# Antibody substitutions against an L7Ae-family ribosomal protein

The target, a ribosomal L7Ae/L30e/S12e/Gadd45 family protein from Nitrososphaerota: MSKLLAKTLKDAVREKRLVTGARQVMNTAGDSSLVVLSDPNNVALSHKTSESAEKAKVPVMRYGGTSVALGKLCGLQFRVSALAIMGVDDSMVQSIIKENE

The starting antibody Fv: VH: QVQLQESGPGLVAPSQSLSITCTVSGFSLTDYAVNWVRQPPGKGLEWLGMILVDGTTNYNSALKSRLSISKDNSKSQVFLKMNSLHTDDTARYYCARGAMLKFRYWGQGTTLTVSS VL: DIVLTQSPASLSASVGETVTITCRASGNIDKLLAWYQQKQGKSPQLLVYYANILADGVPSRFSGSGSGTQYSLKINSLQPEDFGSYYCQHGDLTSTTFGGGTKLEIK

Computed backbone of the complex, before any changes:
Amino acid sequence: MSKLLAKTLKDAVREKRLVTGARQVMNTAGDSSLVVLSDPNNVALSHKTSESAEKAKVPVMRYGGTSVALGKLCGLQFRVSALAIMGVDDSMVQSIIKENE
Amino acid sequence: QVQLQESGPGLVAPSQSLSITCTVSGFSLTDYAVNWVRQPPGKGLEWLGMILVDGTTNYNSALKSRLSISKDNSKSQVFLKMNSLHTDDTARYYCARGAMLKFRYWGQGTTLTVSS
Amino acid sequence: DIVLTQSPASLSASVGETVTITCRASGNIDKLLAWYQQKQGKSPQLLVYYANILADGVPSRFSGSGSGTQYSLKINSLQPEDFGSYYCQHGDLTSTTFGGGTKLEIK
């Protein structure tokens, strides 16, 4: 379904440009290219992260699958409820968002 | 307008403690990490440590025993404390906004001289 | 701990020349490398991050490249404002280190 997102996430993991975990994403959201959320269960950290990203004009995208599915999309052995992708240009970010709509 | 400005004592005696304040404006310390970097006269840049959005601190391993970084989000201030000063701690001290590799905004720096 | 070795330590060049500065890491850093310019008496300014991404407002005559342990900053067609010192940086969420610097002087 989301071929651009999957490739971007796997490249980001390989190049150590992917930040995972709600607290680490909160620590880096303002400096990131794109924030992806799959699980709203940690509401306080998710709200703070989204606020920081919005102030910095960093897009926040809701992944429609589960945190297990997002983890698999990254090629990781664990679930991912929140991630930040670093170092992706604006045109690619917009293409990913459009693909995921 | 994003700005960072360092302020400190200028001159301190050896064995004393240093306290430098980074005052920020145009952004919130609840949104961005801040780093401390120093530069001895005529020499290169040396990272000292950082404080993350959530308050977690990380330090240069060679200096860790002497360093403390803290912040006050409501005052928009980040603090650097260094104990047991030596003359080779003489440097210009910078604060810089950013996480990982993206240190986009820097203060102008404040000079510390450690001398008797 | 990662150590960054920059070369050359200093470099003289004329306006209009193309120069390349290198940064070698003691171990694989997976493109977690940035470049900074520092003009005399001024604060450092970000040029490149993640090895090859230009920071906003940086002229296209600057480019970064590399992977693994070997990284380069290339400056095409040097301008008078490009003279100064250049630093590479490696870092993640836990630590940061800088290279020793390269001083670029007008010939």

The site ran from Glu15, Lys16 and Arg17 through a helical stretch including Arg23, Asn27 and Asp31, and also took in Lys55 and a loop bearing Met86, Gly87 and Asp89. Target residues have no prefix. H: and L: mark the antibody's heavy and light chains, each numbered sequentially.

All structures and binding outcomes here were computed, and none was measured. Each round modified the best design so far, the incumbent, and was compared with it.

## Round 1: H:T30W + H:D31Q + L:D30N + L:Y50W

Predicted binding was reduced. H:Gln31 merely touched Lys55, where aspartate had formed salt bridges with Lys48 and Lys55. Position H:30 lost its backbone hydrogen bond to Lys48, and L:30 its salt bridge to Lys16, while L:Trp50 kept the tyrosine's partners. No single loss could be blamed.

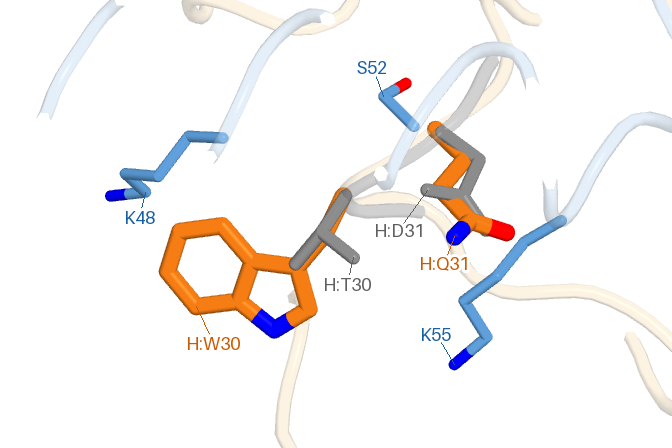
H:D31Q and H:T30W near Lys48, Ser52 and Lys55, with old side chains gray, new ones orange and target residues blue. These views use one predicted model apiece and draw its polar contacts as dashes; the text follows the consensus of the predictions, so the two can differ.

## Round 2: H:Y32E + H:V53K + H:D54W + H:G98M

Predicted affinity decreased sharply, and no reliable pose emerged. H:Asp54 had paired with Arg23 and hydrogen-bonded to Asn27, and tryptophan has no carboxylate to offer. Glutamate in place of H:Tyr32 might also have been repelled by the target's Asp31.

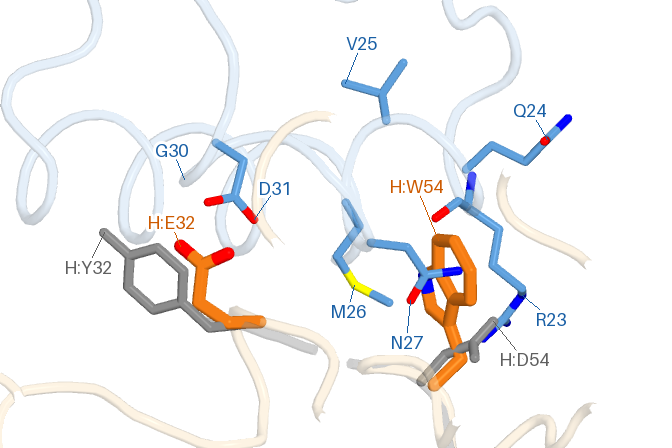
H:D54W and H:Y32E overlaid on the earlier pose, near Arg23, Asn27 and Asp31.

## Round 3: H:D54Y + L:L93Q

This was a much poorer predicted binder, again without a dependable placement. It gave up the H:54 carboxylate and the leucine that had rested on Gln24 and Thr28. Either could have mattered.

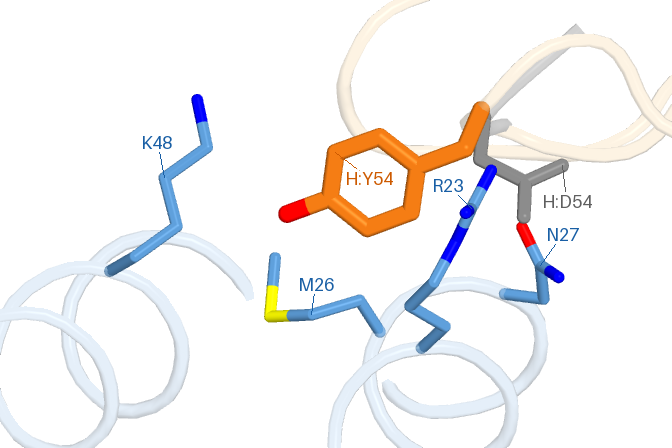
H:D54Y beside Arg23, Met26 and Asn27.

## Round 4: H:D31I + H:L52W + H:V53P + L:S95T

Predicted binding improved, making this the incumbent. The broad ring of H:Trp52 reached Thr28 as well as the leucine's partner, Asn27. H:Pro53 stayed against Asn27, though without valine's backbone hydrogen bond. H:Ile31 traded its salt bridges for packing on Lys55, and L:95 remained outside the interface. Wider nonpolar coverage may have outweighed the lost polar bonds, but the credit belonged to the set.

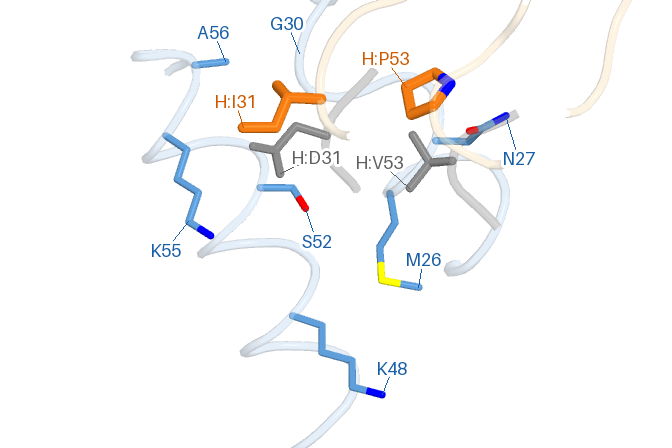
H:D31I and H:V53P near Asn27, Lys48 and Lys55.

## Round 5: H:Y32K + H:P53T

Computed binding went down steeply. Yet H:Lys32 hydrogen-bonded to the Gly30 backbone, and H:Thr53 added hydrogen bonds to Asn27. These may have been poor compensation for proline's rigidity and the tyrosine ring that had lain over Gly30 and Ala56.

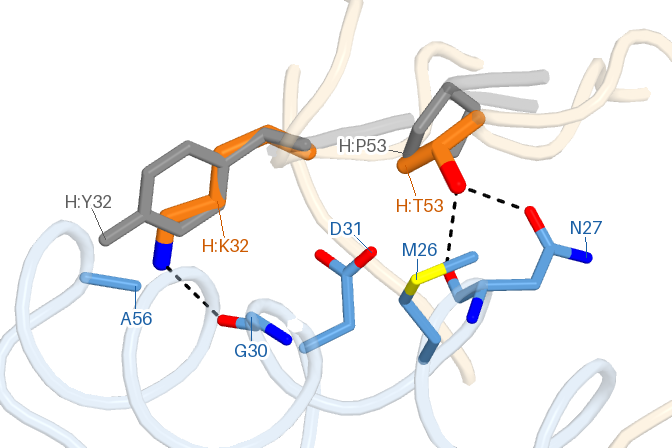
H:Y32K and H:P53T beside Asn27, Gly30 and Ala56.

## Round 6: H:I31D + H:P53L

The result was a predicted loss. H:Asp31 recovered its salt bridges to Lys48 and Lys55, and H:Leu53 reached Met26 as well as Asn27. Elsewhere, packing on Ala56 and Val19 slipped away. Exposed salt bridges compete with water, which may be why restoring them was not enough.

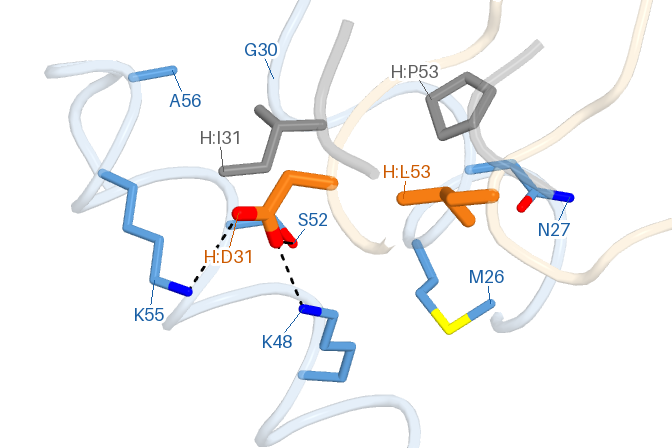
H:I31D and H:P53L near Met26, Asn27, Lys48 and Lys55.

## Round 7: H:W52T + H:P53T + H:M100Y + L:Y50N

Predicted affinity fell a long way, leaving the pose uncertain. Small polar residues replaced the rings that had met Asn27, Thr28 and Arg17, while a stiffer tyrosine replaced the methionine against Arg17 and Met86. Too much packing was probably disturbed at once.

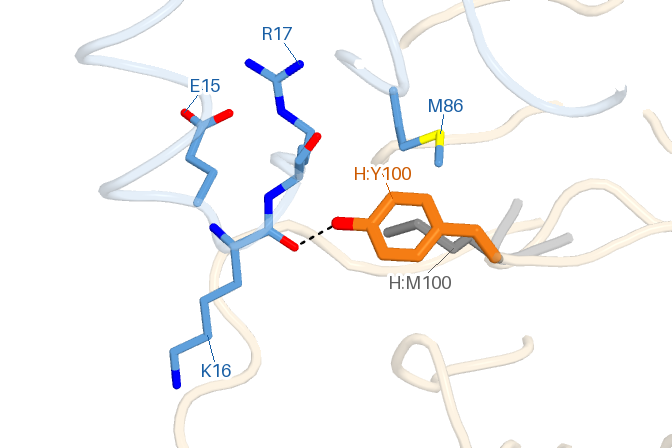
H:M100Y near Lys16, Arg17 and Met86.

## Round 8: H:D54I + L:I53V

This pair gave a poorer predicted binder. H:Ile54 packed on Arg23 and Asn27 and kept the backbone hydrogen bond to Asn27, but could not reproduce aspartate's side-chain bond. The shorter L:Val53 no longer reached Asp89. Both changes plausibly contributed.

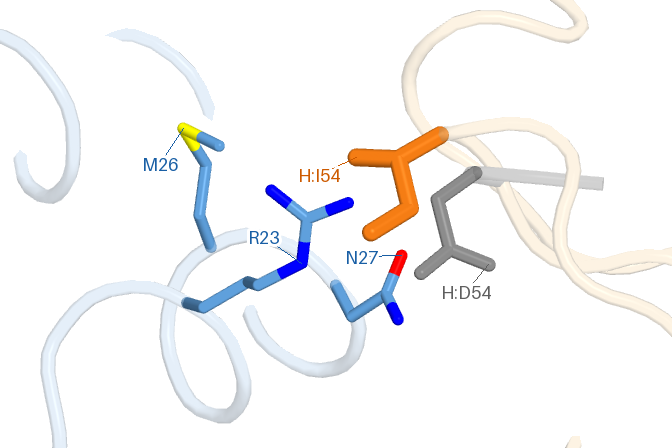
H:D54I against Arg23 and Asn27.

## Round 9: H:I31T + H:D54Y + L:Y50E + L:I53L

A large predicted loss followed, with no trustworthy model of the complex. The substitutions altered residues that had touched Lys55, Asn27, Arg17 and Asp89. Glutamate at L:50 might have been expected to suit Arg17, but any such attraction did not rescue the combination.

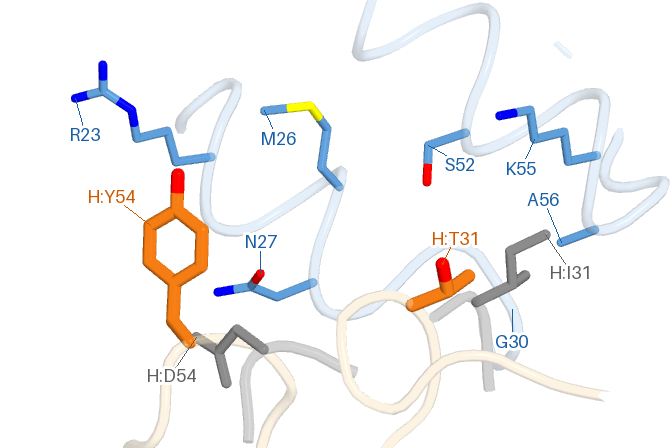
H:I31T and H:D54Y near Arg23, Asn27 and Lys55.

## Round 10: H:A99V + L:I53K

Computed binding went up, and both substitutions were carried forward. Isoleucine at L:53 had only leaned on Asp89, whereas lysine formed a salt bridge with it and packed on Gly87. H:Val99 kept alanine's contact with Asp31, which H:Tyr32 now touched too. The new charge pair was an attractive explanation, though it was not tested alone.

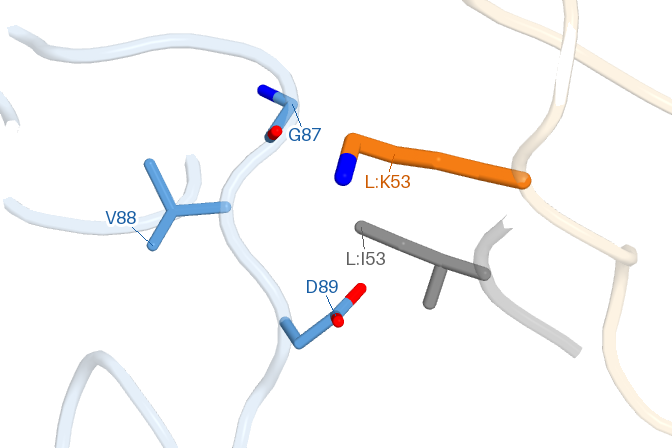
L:I53K beside Gly87 and Asp89.

## Round 11: H:R104P + L:D30G

This better predicted binder became the incumbent. L:Gly30 surrendered the salt bridge to Lys16 and hardly met the target. Its neighbor L:Lys31, however, now packed on Glu15 and made a backbone-to-backbone hydrogen bond with it. Glycine may have let the loop settle closer. Neither residue at H:104 made lasting contact, so any effect there was presumably indirect.

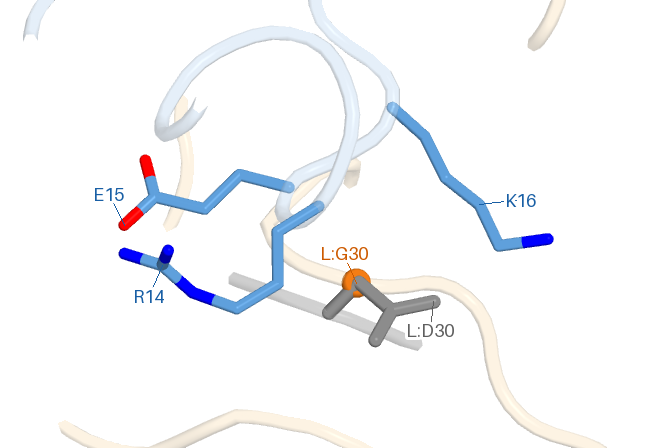
L:D30G beside Glu15 and Lys16.

## Round 12: L:N28D + L:Y50F

Predicted binding was essentially unchanged, and the incumbent stayed. L:Phe50 covered Arg17, Met86 and Gly87 just as tyrosine had, suggesting that the hydroxyl was dispensable. Position L:28 only grazed Lys16, with or without a negative charge.

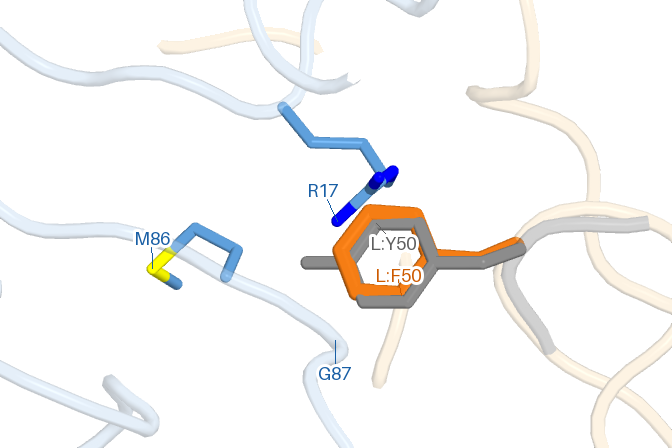
L:Y50F against Arg17, Met86 and Gly87.

## Round 13: H:V99R + L:L93T

Predicted affinity decreased greatly. H:Arg99 extended beyond Asp31 to Thr28 and Met86 but formed no salt bridge, perhaps leaving a charge poorly satisfied. Meanwhile, L:Thr93 lost the leucine's hold on Val19 and only brushed Gln24.

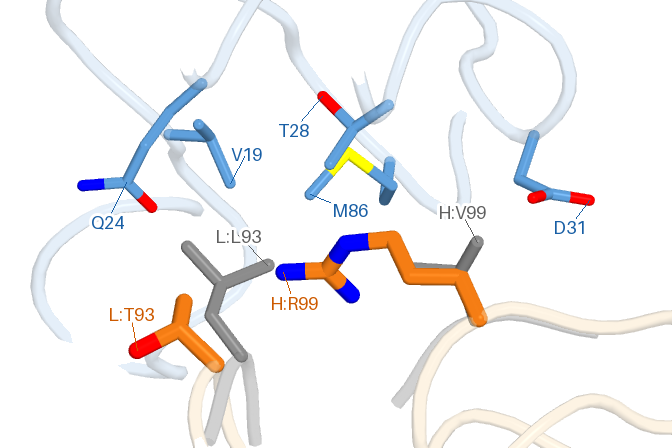
H:V99R and L:L93T near Val19, Gln24, Asp31 and Met86.

## Round 14: H:Y32W + H:D54K + L:I29Y + L:K53L

Predicted binding was strongly reduced. H:Lys54 lost aspartate's bonds to Arg23 and Asn27 and put a positive charge near the arginine. L:Leu53 gave up the Asp89 salt bridge and a hydrogen bond to the Gly87 backbone. H:Trp32 and L:Tyr29 kept their predecessors' contacts, making the lost polar anchors the likelier cause.

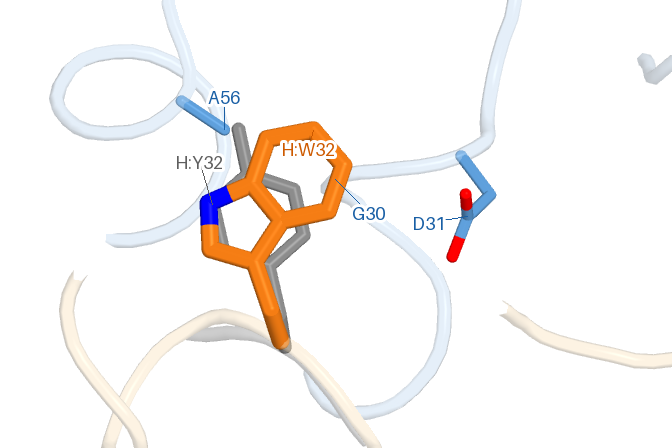
H:Y32W over Gly30 and Asp31.

## Round 15: H:I31D + H:V99P + L:G30D + L:K53I

Computed binding dropped heavily. The restored H:Asp31 and L:Asp30 paired with Lys55 and Lys16, but L:Lys31 exchanged its backbone bond to Glu15 for a salt bridge, and L:Ile53 let go of Asp89. H:Pro99 still touched Asp31, while H:Met100 left Met86. Salt bridges evidently were not interchangeable with the contacts they displaced.

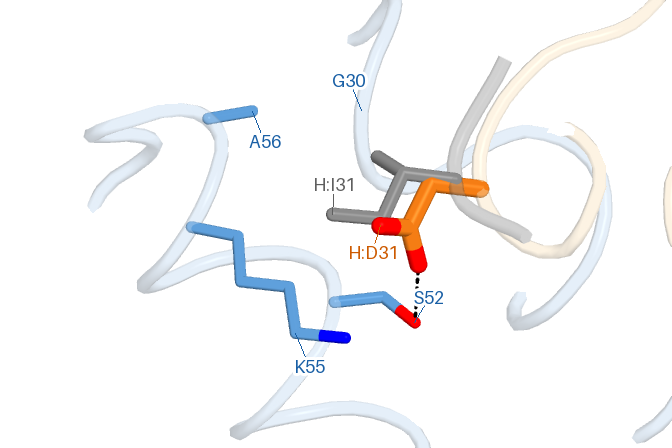
H:I31D near Ser52 and Lys55.

## Round 16: H:P53L + H:D54L + L:K31N + L:Y50F

The outcome was a far poorer predicted binder. H:Leu54 lost aspartate's bonds and scarcely reached Arg23 or Asn27. H:Leu53 and L:Phe50 preserved the earlier packing, and L:Asn31 kept the backbone bond to Glu15 while adding another hydrogen bond. Suspicion therefore fell mainly on H:54.

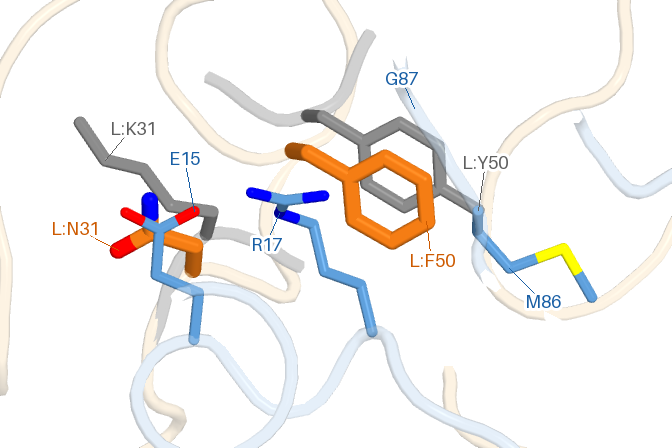
L:Y50F and L:K31N near Glu15, Arg17, Met86 and Gly87.

## The resulting antibody

The best design came from round 11 and combined H:D31I + H:L52W + H:V53P + H:A99V + H:R104P + L:D30G + L:I53K + L:S95T. It was a far better predicted binder than the start, with a confidently modelled interface.

Its sequence: VH: QVQLQESGPGLVAPSQSLSITCTVSGFSLTIYAVNWVRQPPGKGLEWLGMIWPDGTTNYNSALKSRLSISKDNSKSQVFLKMNSLHTDDTARYYCARGVMLKFPYWGQGTTLTVSS VL: DIVLTQSPASLSASVGETVTITCRASGNIGKLLAWYQQKQGKSPQLLVYYANKLADGVPSRFSGSGSGTQYSLKINSLQPEDFGSYYCQHGDLTTTTFGGGTKLEIK

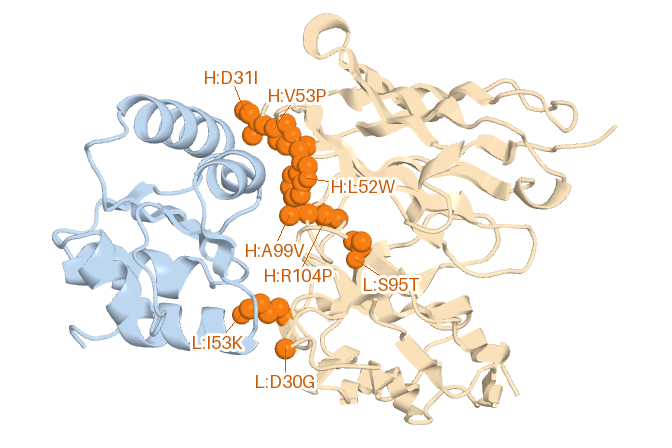
The final complex, with the target pale blue, the binder pale orange and side chains that differ from the start as orange spheres.

## What this target wants

The predictions favored a few well-placed polar anchors: aspartate at H:54 for Arg23 and Asn27, lysine at L:53 for Gly87 and Asp89, and the L:31 backbone against Glu15, possibly helped by glycine at L:30.

Around these they favored packing. The best design placed H:Trp52 and H:Pro53 against Asn27, H:Tyr32 over Gly30 and Asp31, a compact H:Val99 against Asp31, and H:Ile31 on Lys55. H:Met100 met Met86, L:Leu93 covered Val19 and Gln24, and either tyrosine or phenylalanine served at L:50.

They disfavored every variant that replaced H:Asp54, as well as those with charged residues at H:32 or H:99 or polar ones at L:93. Restoring aspartate at H:31 or L:30 for the sake of salt bridges also went with predicted losses. Because substitutions always came in groups, each of these preferences remained an inference.